Q: The target is an MBL fold metallo-hydrolase from Nocardioides.

Target sequence: MAGATRVDHAVVSGTFSLDGETFEVDNNIWVIGDDEECVVIDAPHSVEAILEVVAGRRVKAILLTHAHDDHCRMAPALREAVNEGGGAPIMLHPDDRPLWELTHGDAETGQYLWDLDLLDGWELGVGGTTLRTLHTPGHAPGGCCFYAADLGCVFTGDTLFNGGPGATGRSFSDLPTLEASIRA

Starting minibinder sequence: MKLRVYLEDDGEPAYLDLEVEDGELISIKGYGDIQSSAAFNFDEDFSEPEIESPRDIVFKRTERLD

A: All structures and binding effects discussed here are computed, not measured.

Q: What does P13M do in the binder's second strand?

A: The calculation is indifferent to it. Neither proline nor methionine holds a steady contact with the target, and binder Leu25 loses its packing against target Leu134 at no evident cost. The parent sequence stays as it is.

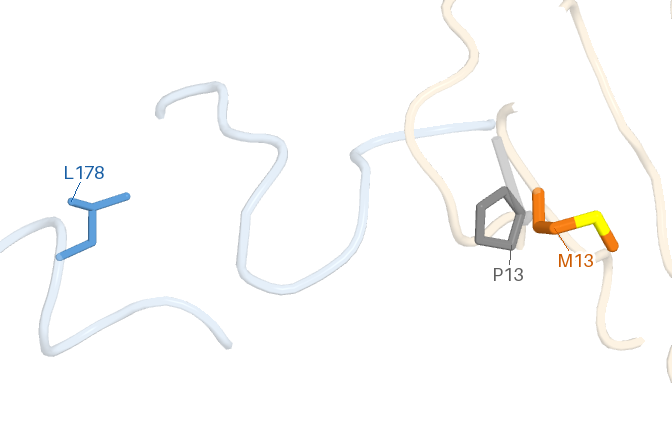
P13M is shown with target Leu178, with the old side chain gray, the new one orange and target residues blue. These views use one predicted model apiece and draw its polar contacts as dashes; only those that persist from model to model count as bonds in the text.

Q: What about I28S/F42L, in the third and fourth strands?

A: This design is strongly disfavored and has no reliable predicted pose. In the parent sequence, Ile28 rests against target Leu160, while Phe42 meets target Val154 and forms a backbone hydrogen bond with target Gly152. Shrinking both side chains may remove important hydrophobic packing, but their effects cannot be separated.

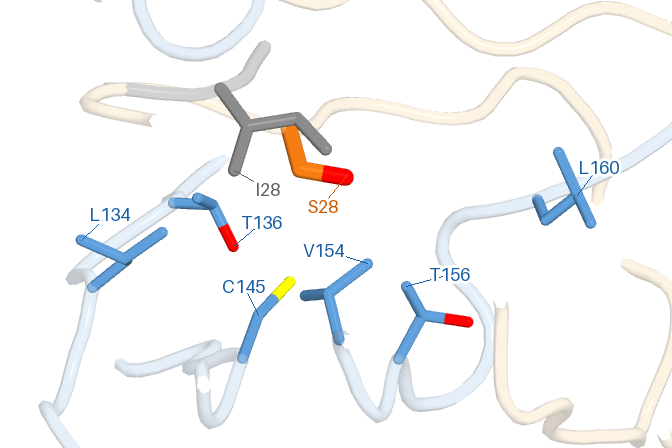
I28S is shown with target Leu134, Cys145, Val154 and Leu160.

Q: And the loop edit F46W?

A: It makes no real difference to the calculation. Binder Phe46 only grazes target Tyr147, whereas the larger tryptophan packs against it. The added contact brings no predicted benefit, so the edit is left out.

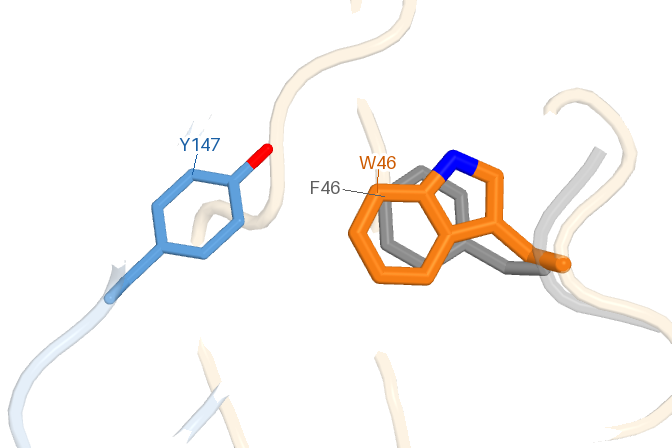
F46W is shown with target Tyr147.

Q: How does N41W fare in the fourth strand?

A: It is favored by the calculation and joins the parent sequence. Binder Asn41 lies against target Cys153, and tryptophan keeps that contact while also reaching target Val7. Its broad ring probably covers this nonpolar patch better than a small, polar amide can.

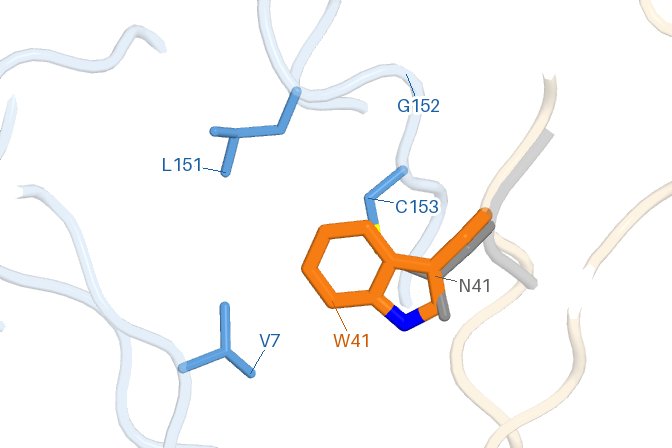
N41W is shown with target Val7, Leu151, Gly152 and Cys153.

Q: What happens with L16E, in the second strand?

A: The calculation disfavors it. Binder Leu16 contacts target Leu160 and Phe161, but glutamate keeps only Leu160, and the binder shifts. A carboxylate is likely a poor match for these oily side chains, which cannot replace its hydrogen bonds to water.

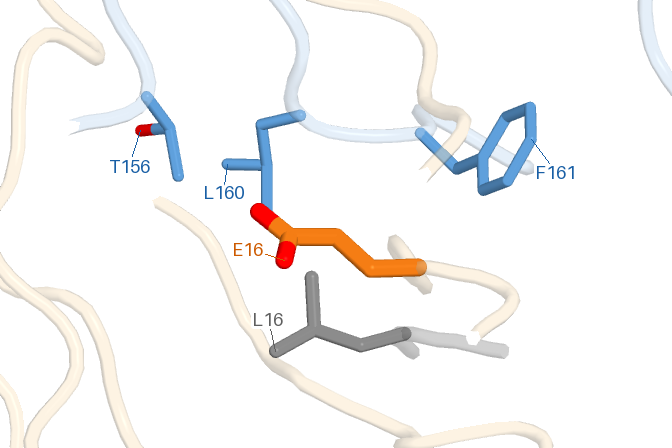
L16E is shown with target Thr156, Leu160 and Phe161.

Q: What about G30L/Y31V, in the third strand?

A: The design is neither favored nor disfavored, and is not kept. Both original residues only brush the target around Phe161. Leu30 now packs against target Thr156 and Phe161, and Val31 against target Gly163 and Leu178. Binder Ile34 and Gln35 also gain contacts, while Leu25 loses a backbone hydrogen bond to target Arg132. The contacts do not explain why these gains bring no advantage.

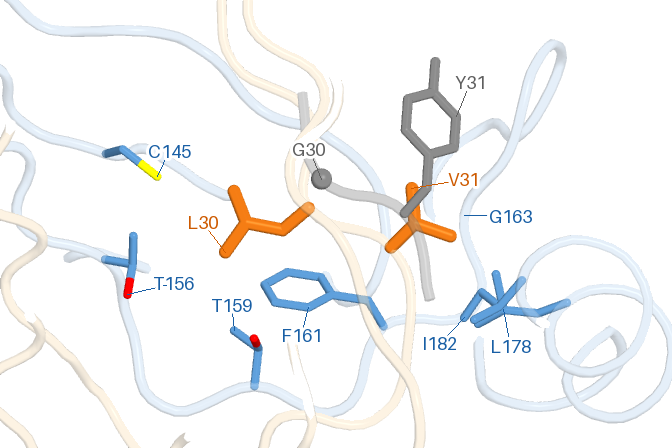
G30L/Y31V is shown with target Thr156, Phe161, Gly163 and Leu178.

Q: And I34P, in the loop after that strand?

A: This edit is disfavored by the calculation. Binder Ile34 leans on target Phe161, whereas proline merely skims target Asp158 in an altered pose. The lost hydrophobic contact may be responsible, as may proline's restriction of the backbone.

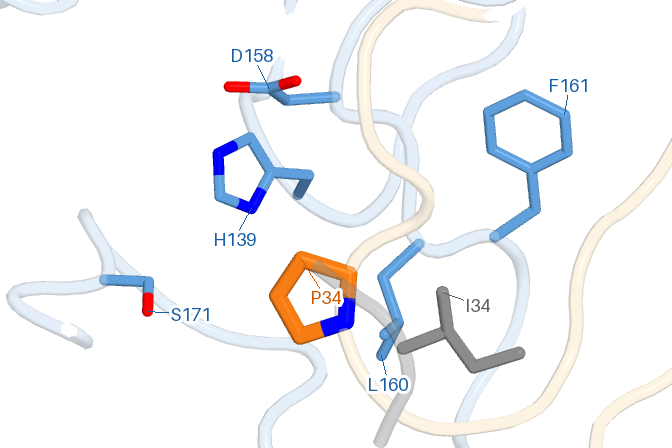
I34P is shown with target Asp158, Leu160 and Phe161.

Q: What does I34L do at the same position?

A: It comes out level with the parent sequence, which keeps Ile34. Leucine preserves the packing against target Phe161, suggesting that either branched hydrophobic shape serves here.

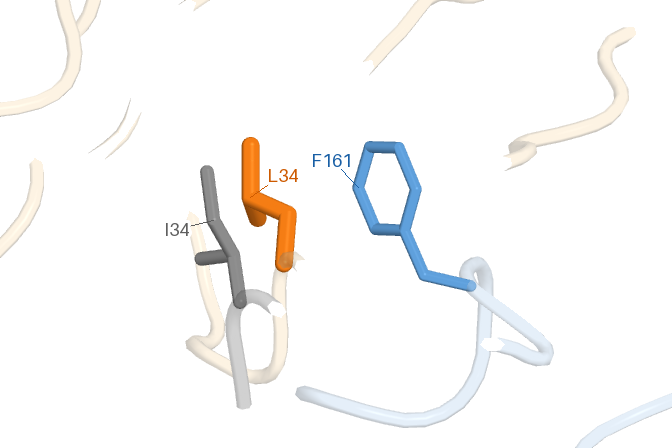
I34L is shown with target Phe161.

Q: How does I28Y/S37Q fare?

A: The calculation disfavors the pair. In the third strand, Tyr28 trades isoleucine's contact with target Leu160 for Cys145, Val154, Thr156 and Thr159. In the loop, binder Ser37 hydrogen-bonds to target Asn28, pairs backbones with Gly157 and touches Asp158. Glutamine still bonds to Asn28 and reaches target Asn27, Trp30 and His71, but gives up Gly157 and Asp158. Binder Pro54 also loses target Val11. The bulkier residues may disturb the fit, though neither can be blamed alone.

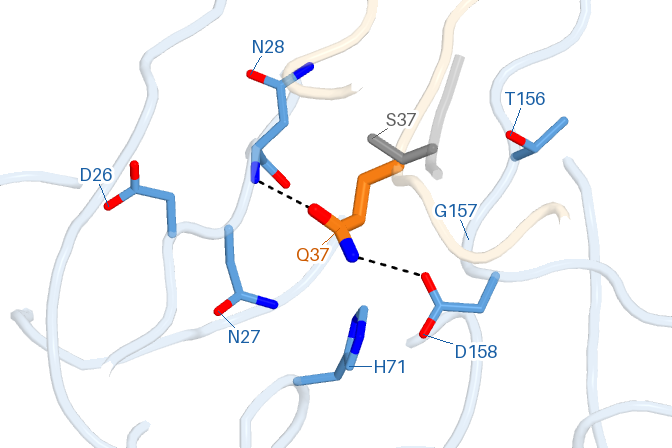
S37Q is shown with target Asn27, Asn28, His71 and Gly157.

Q: What about I34L/W41D?

A: This design is disfavored. Binder Trp41 covers target Val7 and Cys153, while aspartate hardly reaches target Leu151, Gly152 and Cys153. The pose changes, and binder position 34 moves from target Phe161 to Leu160. Since I34L alone is neutral, the likelier cause is replacing the large ring with a short, charged group at a nonpolar patch.

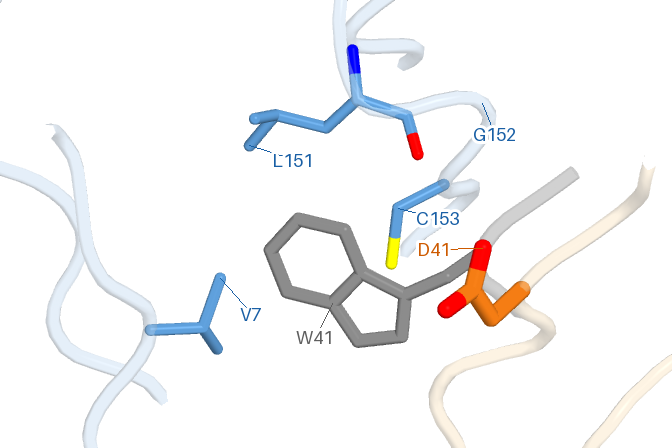
W41D is shown with target Val7, Leu151, Gly152 and Cys153.

Q: And L25I/A38F, in the third and fourth strands?

A: The parent sequence is favored over this design. Ile25 keeps leucine's backbone hydrogen bonds and its packing against target Tyr147, but loses target Leu134. Phe38 keeps alanine's backbone bonds to target Thr156 and adds contact with target Phe161. The binder moves and picks up other contacts, so the lost packing or the need to accommodate a ring may outweigh those gains.

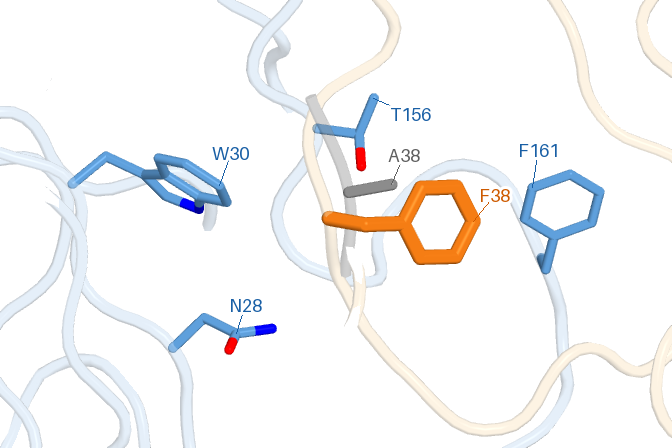
A38F is shown with target Asn28, Trp30, Thr156 and Phe161.

Q: What does L16I/E52K do?

A: The calculation shows no preference, so neither edit is carried forward. Ile16 retains target Phe161 but lets go of Leu160 as the pose adjusts. In the fifth strand, Lys52 lies against target Trp30 as glutamate does, which suggests that this contact depends more on the side chain's carbon stem than on its charge.

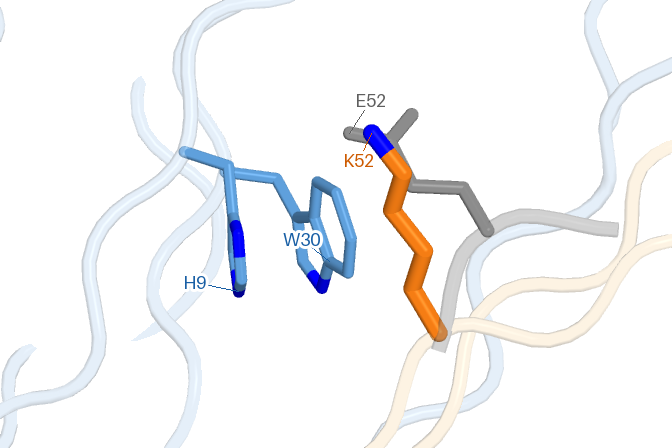
E52K is shown with target His9 and Trp30.

Q: What about L7Y/E52W?

A: Together they are disfavored by the calculation. Binder Leu7, in the first strand, packs against target Phe161, but tyrosine finds no lasting contact in the shifted pose. Trp52 meets target Trp30, as glutamate already does. Losing the leucine contact is a plausible cause, although neither edit is isolated.

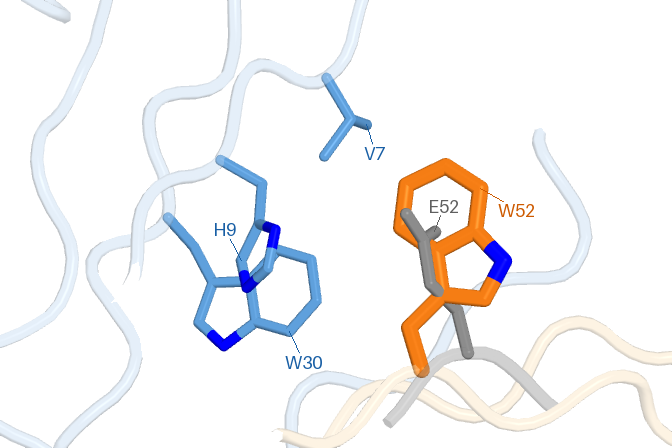
E52W is shown with target Val7, His9 and Trp30.

Q: How does F42I fare?

A: It is strongly disfavored. The backbone hydrogen bond to target Gly152 survives, but the side chain now rests on Gly152 instead of target Val154. The binder shifts, with its Ile28 reaching Val154 and its Ser37 losing packing against target Gly157. Phenylalanine's reach and flat ring appear to supply something that hydrophobicity alone does not.

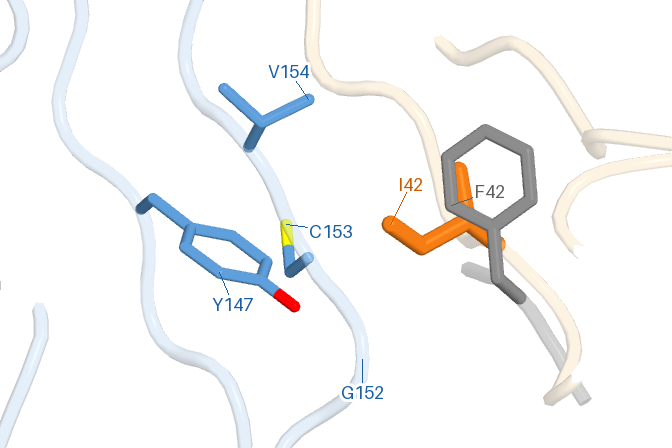
F42I is shown with target Tyr147, Gly152, Cys153 and Val154.

Q: And the loop edits S37D/P54L?

A: The calculation strongly favors this design, which becomes the parent sequence. Like serine, Asp37 bonds to target Asn28 and pairs backbones with Gly157, and it adds a hydrogen bond to target Asn27. Leu54 keeps proline's contacts with target Val11 and Asn28, exchanging His9 for Asp26 and Asn27. In the new pose, binder Leu7, Leu25 and Ile28 gain packing against target Leu160, Val154 and Leu134, respectively.

Binder Asp37 does sit near the like charges of target Asp42 and Asp158. The added bonding and packing may outweigh that repulsion, but the credit belongs to the pair of edits.

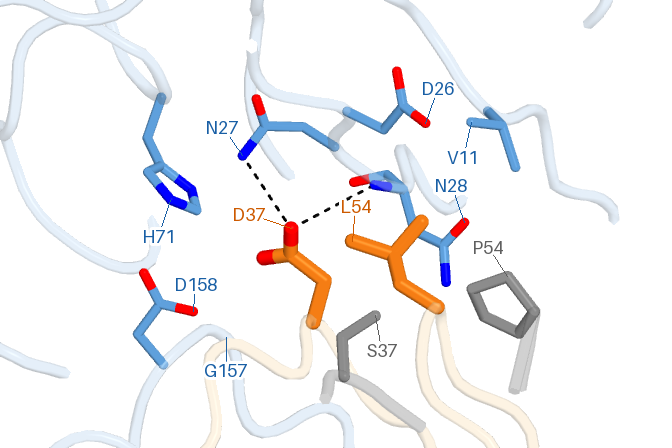
S37D/P54L is shown with target Val11, Asp26, Asn27, Asn28 and Asp158.

Q: What happens with I28L/R61E?

A: It is heavily disfavored, and no dependable pose emerges. In the parent sequence, Ile28 nestles against target Leu134, Cys145 and Val154, with a backbone hydrogen bond to Thr136. Binder Arg61, in the sixth strand, has no stable target contact. Leucine may fit that patch poorly, or the charge reversal may unsettle the binder itself.

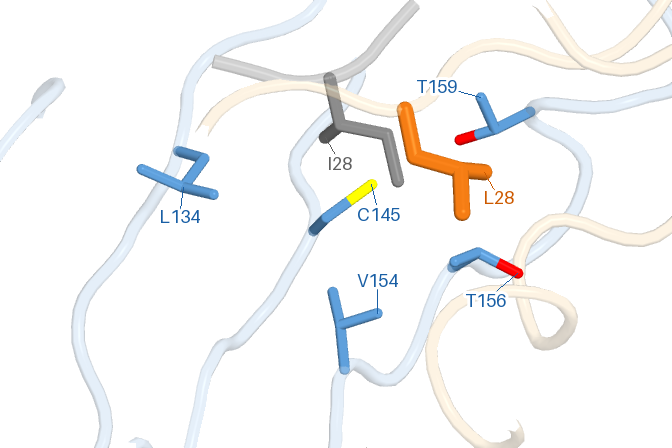
I28L is overlaid on the parent sequence's pose, with target Leu134, Cys145 and Val154.

Q: Which design comes out best overall?

A: The one carrying N41W/S37D/P54L. It is strongly favored over the start and has a confidently predicted interface.

Final sequence: MKLRVYLEDDGEPAYLDLEVEDGELISIKGYGDIQSDAAFWFDEDFSEPEIESLRDIVFKRTERLD

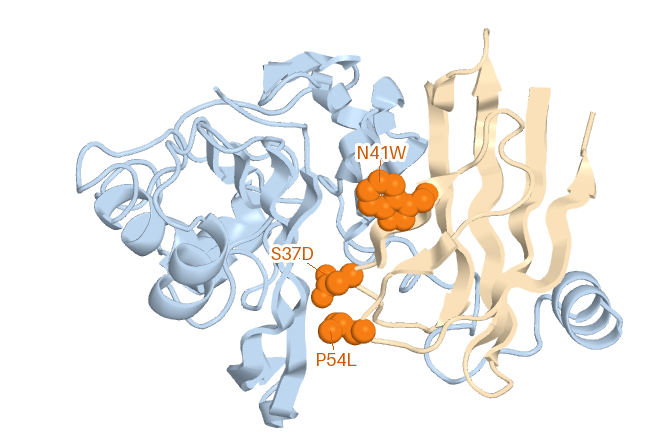
The whole complex is shown with the target pale blue, the binder pale orange and the side chains of N41W/S37D/P54L as orange spheres.

Q: What does this target want from a binder?

A: The predictions favor a strand whose Ala38, Phe40 and Phe42 pair backbones with target Thr156, Val154 and Gly152. Along it, they prefer aromatic side chains at binder positions 41 and 42: tryptophan over target Val7 and Cys153, and phenylalanine against Val154.

Around that strand, the favored design uses aliphatic residues, with Leu25 and Ile28 on target Leu134 and Val154, and Leu7 and Leu16 on target Leu160. In the binder's loops, Asp37 and Leu54 are favored together beside target Asn27 and Asn28. Binder positions 13 and 46 appear tolerant, and position 34 accepts isoleucine or leucine.

The predictions argue against glutamate at binder position 16, proline at 34, isoleucine at 42 and probably aspartate at 41. Every design that replaces Ile28 is also disfavored, though always alongside another edit, so keeping it is the cautious reading of the predictions.